Engineer: The surface our nanobody covers spans helices, strands and the C-terminal loop of its target, the rRNA small subunit methyltransferase F RNA-binding PUA-like domain-containing protein from a candidate division WOR-3 bacterium.

The target sequence is: MVEKILKEIKNRFGIPEEVFTNWKLVLAGDLWIMSDEAYAFPIKNFSRRGIRLVRVYRDGYKLTTAGIQIFGKYATRNVLEISPEQVEDYLEGKDLFMNSSNVENGQVIVKCGDDYLGSGLYVNGKIKNQLPKGRRWY

The starting nanobody is: QVQLVESGGGLVQPGGSLRLSCVDSRSFFSGYIKNWYRQAPGKERELVAALLYGGTAKYADSVKGRFTISRDNAKNTVYLQMRDLKPEDTAVYYCNLYNALLKEDSPWGQGTQVTVSS

A model of the two together, with the target as the first chain:
Amino acid sequence: MVEKILKEIKNRFGIPEEVFTNWKLVLAGDLWIMSDEAYAFPIKNFSRRGIRLVRVYRDGYKLTTAGIQIFGKYATRNVLEISPEQVEDYLEGKDLFMNSSNVENGQVIVKCGDDYLGSGLYVNGKIKNQLPKGRRWY
Amino acid sequence: QVQLVESGGGLVQPGGSLRLSCVDSRSFFSGYIKNWYRQAPGKERELVAALLYGGTAKYADSVKGRFTISRDNAKNTVYLQMRDLKPEDTAVYYCNLYNALLKEDSPWGQGTQVTVSS
Repeated sequence: MVEKILKEIKNRFGIPEEVFTNWKLVLAGDLWIMSDEAYAFPIKNFSRRGIRLVRVYRDGYKLTTAGIQIFGKYATRNVLEISPEQVEDYLEGKDLFMNSSNVENGQVIVKCGDDYLGSGLYVNGKIKNQLPKGRRWY
Repeated sequence: QVQLVESGGGLVQPGGSLRLSCVDSRSFFSGYIKNWYRQAPGKERELVAALLYGGTAKYADSVKGRFTISRDNAKNTVYLQMRDLKPEDTAVYYCNLYNALLKEDSPWGQGTQVTVSS
């Protein structure tokens, strides 16, 4: 099960499975990733042990925001650069428009410069915002 | 948990320079907006500088042109370069990390004292 999930992440984003070899992966509904130290102390609250890497749905897998912020730098496919102005719009919950991209429809990794932010849903030149509306940043 | 260590403060004459550092030893640093705050005695803590996603910097009006925020993601470090220091810059300086996408704040560290006096 874990191997299938990592293979699908590699197929979508080009993140090599090897980047995860120094981590402990735990499938508990969703796929969690944690350090050896965190794994050795099995407390019930997984968010205190590690991070949720992949959400597991009946019909697919989604790389999480936290997973993208840590591992997105290893991605070679379906990565979309946005401008600093677009970052503000994205954090406010607005959809973004792009003139061209080398990305396929579906989940994309959104970045600005060296900062990997999270995912978006790309459909024919538009990134649909999937963040909950709300809290102002800083 | 995020653990922040501020350093680089000290006593300096007016017009002098200091470079503050803040190190996060156990966090995924690139996912955070990096902030510097300061608190002078008897005053509220105030935002001095912020480094937003993508590298855009914002500053309080009182420090524009004199202070520069920067980062080194490989070292999990944020910097505040302070130039042309003035007595009103005297304060304890704190860094703070904010993940706007996960809605997480760092706890406050001990800070580093900056004293500007002749």

Analyst: All the structures and outcomes we discuss are computed, and none is measured in an experiment. Numbering runs sequentially along each chain. Each round is compared with the baseline, the best design so far.

Engineer: We begin with Ser30→Arg in the binder's CDR1. The serine hydrogen-bonds to the backbone of target Gln69.

Analyst: Predicted binding is reduced, so the substitution is dropped. No reliable bound arrangement emerges. Arginine may be too long for a spot so near the target's backbone.

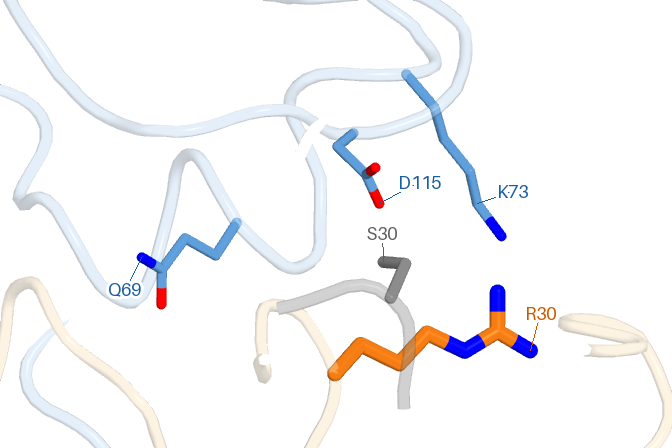
Ser30→Arg, with the old side chain gray, the new one orange, and target Gln69, Lys73 and Asp115 blue. Only one of the repeated predictions is pictured each time, with dashes for its possible hydrogen bonds; only those that persist from model to model count as bonds in the text.

Engineer: What about Leu102→Phe in CDR3, where leucine rests against target Thr65?

Analyst: That reduces predicted binding, and leucine stays. The variant's placement is uncertain, but a rigid ring may fit this helix less well than a branched side chain.

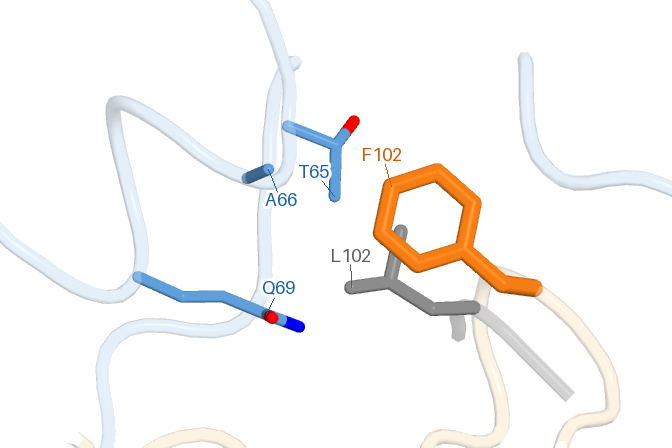
Leu102→Phe beside target Thr65, Ala66 and Gln69.

Engineer: Asn35→Phe changes a CDR1 residue with no consistent target contact.

Analyst: Predicted binding is greatly reduced, and the baseline stands. There is no dependable complex to inspect. Possibly the ring crowds its neighbors.

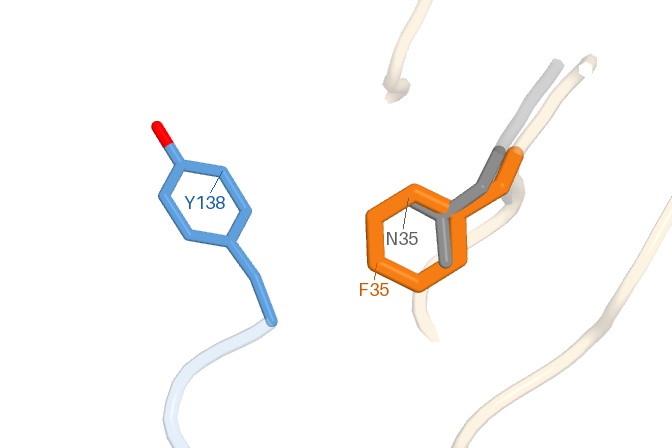
Asn35→Phe near target Tyr138.

Engineer: Next is Asn35→Met + Leu101→Trp. Asn35 has no regular partner, while Leu101 in CDR3 lies against target Tyr90, Leu91, Leu117 and Leu131.

Analyst: Predicted binding is greatly improved, and both substitutions enter the baseline. Trp101 contacts target Thr65, Tyr90, Val110, Leu117, Gly118 and Leu131, and hydrogen-bonds to the backbone of Ser119. Met35 only grazes target Arg135 and Trp137. Elsewhere, binder Ile33 meets target Leu91, and binder Asn73 and Lys103 gain hydrogen bonds. The indole plausibly fills a hydrophobic pocket more fully, though this round cannot separate the two substitutions.

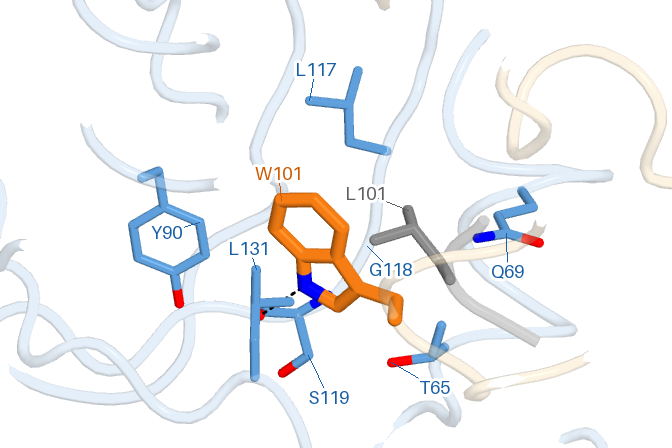
Leu101→Trp among target Thr65, Tyr90, Leu117, Ser119 and Leu131.

Engineer: How does Ser27→Ile fare? This CDR1 serine touches target Ile70.

Analyst: It reduces predicted binding, so we keep serine. Isoleucine reaches target Trp23 as well as Ile70, but binder Ile33 leaves target Leu91, and binder Lys58 loses its salt bridge to target Glu88. The local gain may shift the binder at a greater cost elsewhere.

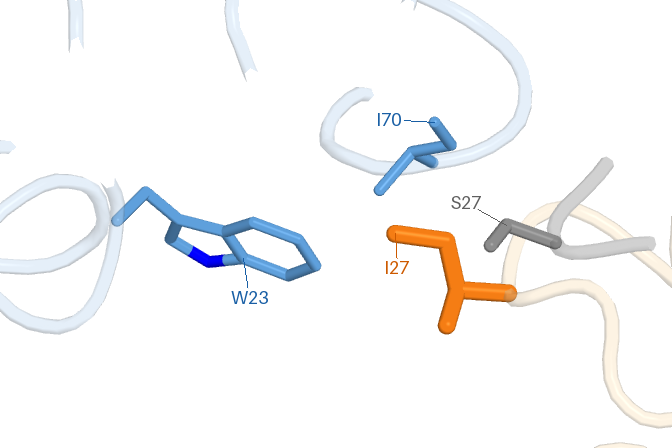
Ser27→Ile with target Trp23 and Ile70.

Engineer: In CDR2, Tyr53→Glu replaces a ring lying on target Val87, Leu91 and Leu117.

Analyst: Predicted binding is sharply reduced, with no trustworthy pose, and tyrosine remains. A carboxylate is probably costly to bury against that nonpolar patch.

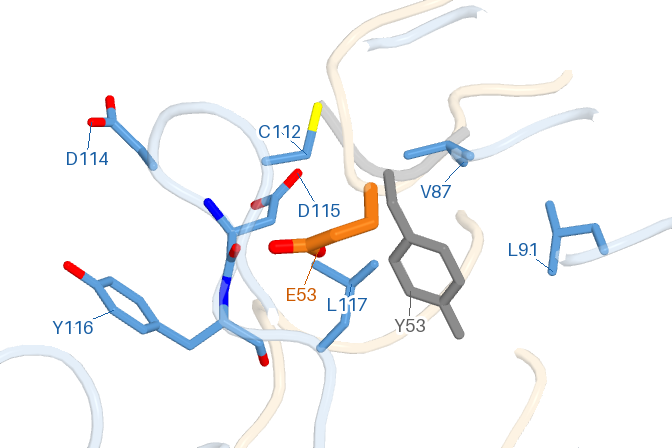
Tyr53→Glu overlaid on the baseline pose, near target Val87, Leu91 and Leu117.

Engineer: Consider Asn96→Trp + Lys103→Trp in CDR3. Asn96 brushes target Arg135. Lys103 contacts target Pro132 and Lys133, hydrogen-bonding to the latter's backbone.

Analyst: The pair greatly reduces predicted binding and is discarded. The binder finds no clear placement. Two indoles may be too bulky beside this charged loop, but either alone could be responsible.

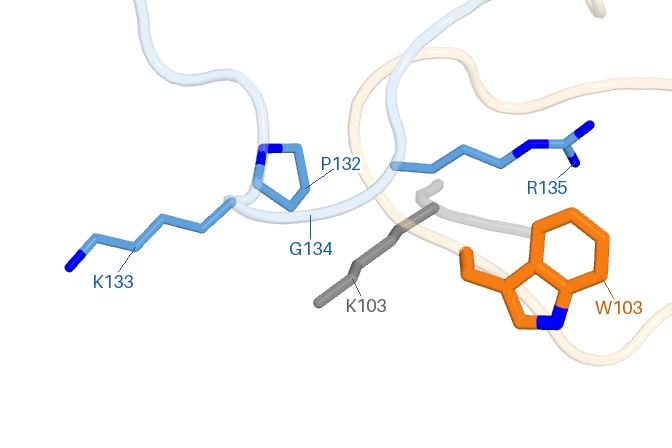
Lys103→Trp overlaid on the baseline pose, beside target Pro132 through Arg135.

Engineer: And Ala100→Pro? This CDR3 alanine lightly touches target Leu91, Leu131 and Pro132.

Analyst: Alanine stays, because predicted binding is much reduced. Proline makes a backbone-to-backbone hydrogen bond with target Arg135, while binder Trp101 leaves target Tyr90 and picks up Gln69, Leu91 and Pro132. Binder Ile33 and Asn73 lose contacts too. Proline's constrained backbone seems to reseat the neighboring tryptophan.

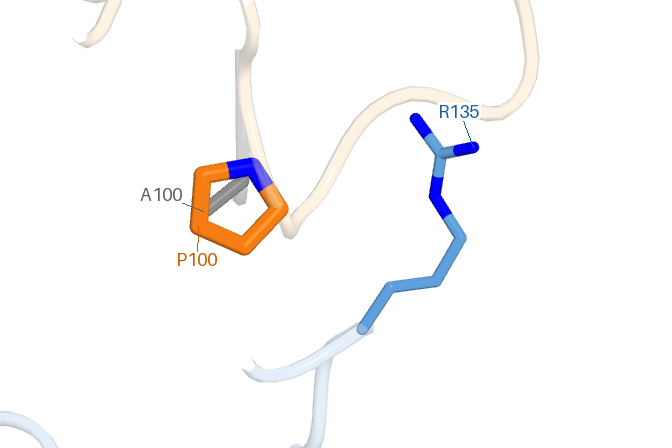
Ala100→Pro near target Arg135, with the old binder laid onto the new pose.

Engineer: Now Gly54→Asn + Leu102→Tyr. The backbone of Gly54 in CDR2 hydrogen-bonds to target Asp115, and Leu102 sits on target Thr65.

Analyst: Predicted binding is strongly reduced, and neither is kept. The complex is too uncertain to read. A ring at 102 may again fit poorly, or position 54 may lack room for a side chain.

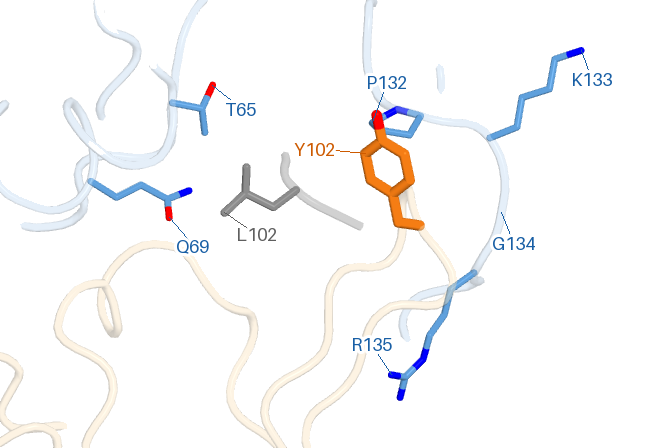
Leu102→Tyr overlaid on the baseline pose, near target Thr65, Gln69 and Pro132.

Engineer: What of Phe28→Tyr + Gly31→Lys in CDR1? Phe28 leans on target Ile70, and Gly31 skims target Gln69 and Tyr116.

Analyst: Together they greatly reduce predicted binding and leave no convincing pose, so the baseline holds. Burying a hydroxyl or making room for lysine could each be the cause.

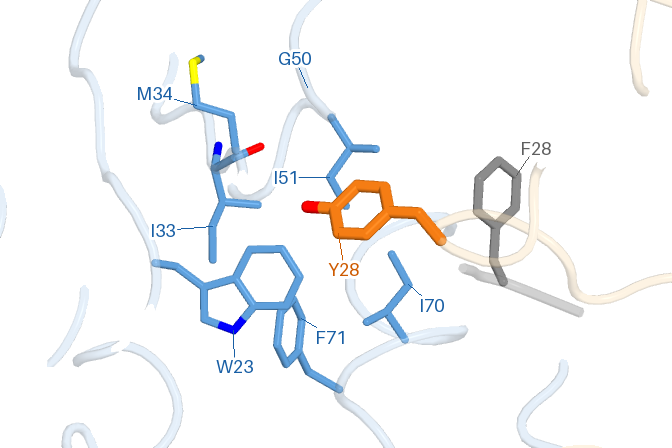
Phe28→Tyr overlaid on the baseline pose, among target Trp23, Ile51, Ile70 and Phe71.

Engineer: Lys103→Asp reverses the charge of the residue touching target Pro132 and Lys133.

Analyst: Predicted binding is greatly reduced, and lysine is retained. Aspartate still touches target Pro132 and forms a salt bridge with Arg135, but the Lys133 contacts vanish, as does the bond from binder Ser30 to target Gln69. Aspartate cannot donate a hydrogen bond as lysine's side chain can, which may matter, though the contacts hardly explain so large a drop.

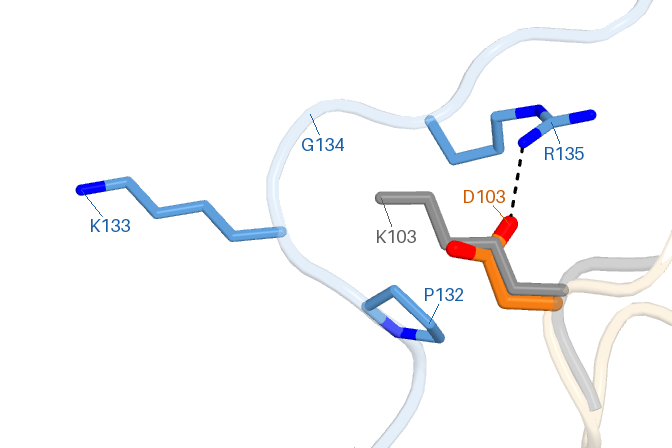
Lys103→Asp beside target Pro132, Lys133, Gly134 and Arg135.

Engineer: Ala50→Leu enlarges a CDR2 residue that has no lasting contact with the target.

Analyst: The result is much reduced predicted binding, so alanine remains. Without a credible pose, crowding near the target's C-terminus is only a guess.

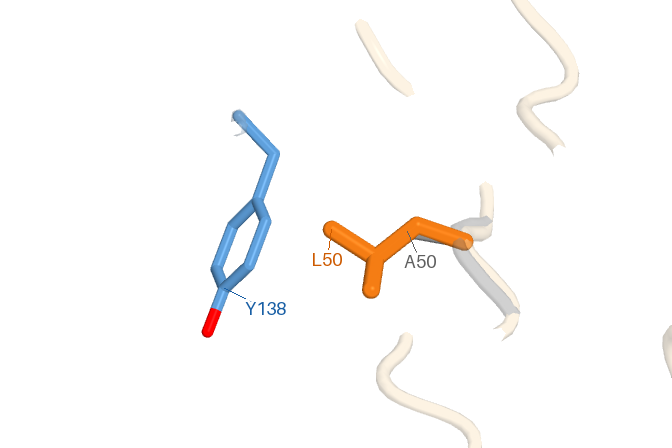
Ala50→Leu overlaid on the baseline pose, near target Tyr138.

Engineer: How about Tyr98→Lys in CDR3? The tyrosine lies against target Arg135 and Trp137.

Analyst: Predicted binding is improved, and Lys98 joins the baseline. It keeps contact with target Trp137 and hydrogen-bonds to the backbone of Arg136. Binder Met35, Ala100 and Leu102 now settle against target Tyr138, Leu131 and Ala66, respectively. Binder Ser30 and Asn73 lose their hydrogen bonds, and Tyr53 leaves target Leu91. A slimmer, flexible side chain may let the target's terminal loop fit more closely.

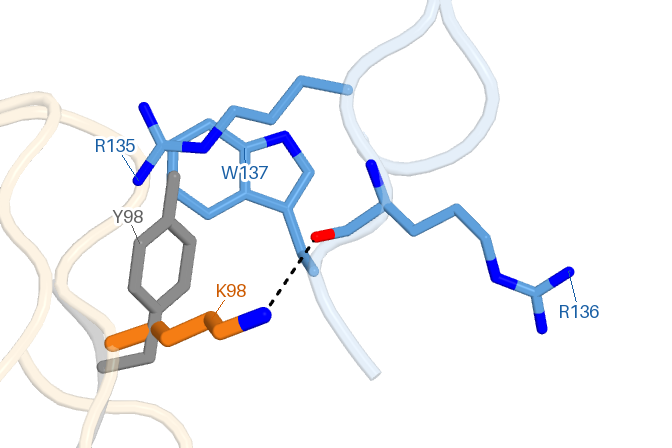
Tyr98→Lys with target Arg135, Arg136 and Trp137.

Engineer: Tyr53→His changes the ring that now contacts target Val87 and Leu117.

Analyst: That sharply reduces predicted binding, with no well-defined complex, and tyrosine stays. Like glutamate, histidine is smaller and more polar, so it probably covers this patch poorly.

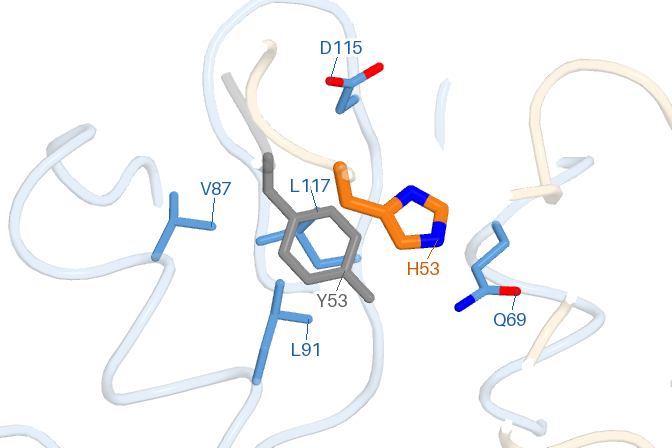
Tyr53→His near target Val87, Leu91, Asp115 and Leu117.

Engineer: And Leu52→Val in CDR2, where leucine touches target Glu88 and Tyr138?

Analyst: Predicted binding is essentially unchanged, so the baseline keeps leucine. Valine retains only target Tyr138, which binder Ile33 now also reaches, while binder Trp101 loses target Val110. These small shifts may cancel out.

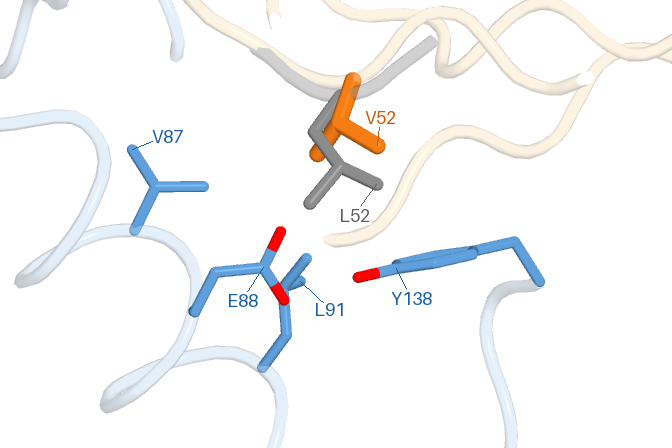
Leu52→Val with target Val87, Glu88, Leu91 and Tyr138.

Engineer: Met35→Asn brings back the starting residue. The methionine currently rests on target Tyr138.

Analyst: This improves predicted binding and is carried forward. Asparagine keeps the contact with target Tyr138 and adds a hydrogen bond to the backbone of Trp137, a likely advantage of its amide. That suggests Trp101 drives the earlier paired gain, although position 98 has changed since.

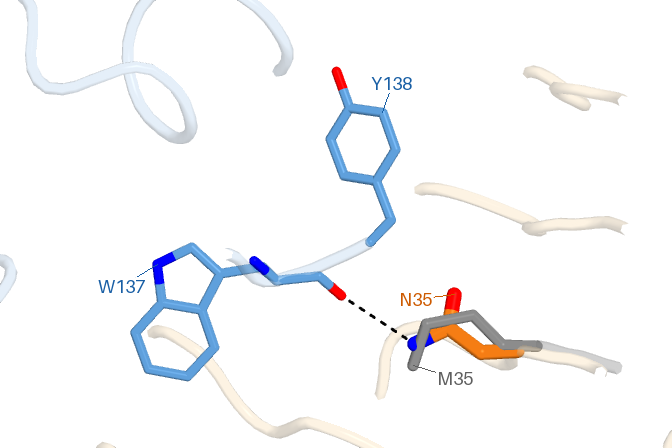
Met35→Asn beside target Trp137 and Tyr138.

Engineer: Which design is best overall?

Analyst: It is the start with Tyr98→Lys + Leu101→Trp. Its predicted binding is greatly improved over the starting nanobody, and its interface is modelled with confidence.

Its sequence is: QVQLVESGGGLVQPGGSLRLSCVDSRSFFSGYIKNWYRQAPGKERELVAALLYGGTAKYADSVKGRFTISRDNAKNTVYLQMRDLKPEDTAVYYCNLKNAWLKEDSPWGQGTQVTVSS

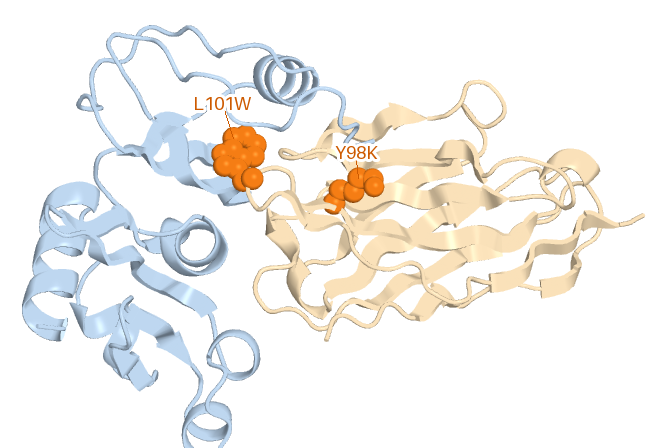
The final complex, with the target pale blue, the binder pale orange, and the Lys98 and Trp101 side chains as orange spheres.

Engineer: So what does this target want from a binder?

Analyst: The predictions favor a hydrophobic center. Binder Trp101 occupies the pocket around target Tyr90, Val110 and Leu117 and bonds to the Ser119 backbone. Around it, binder Tyr53 covers target Val87 and Leu117, binder Phe28 covers target Gln69 and Ile70, and the aliphatic binder Leu102 lies along the target's Thr65 helix.

They also favor polar partners around that center. Binder Lys58, Arg71 and Asp105 form salt bridges with target Glu88, Asp115 and Arg135, respectively, and binder Asn99 hydrogen-bonds to target Gln69. Facing the target's terminal loop, the preferred binder residues are a small amide at 35 and flexible lysines at 98 and 103. Position 52 accepts leucine or valine.

The predictions argue against bulk at binder positions 27, 30 and 50, rings at 35 and 102, smaller polar residues at 53, proline at 100 and aspartate at 103. A new contact, even a salt bridge, has to be weighed against what the rest of the interface gives up.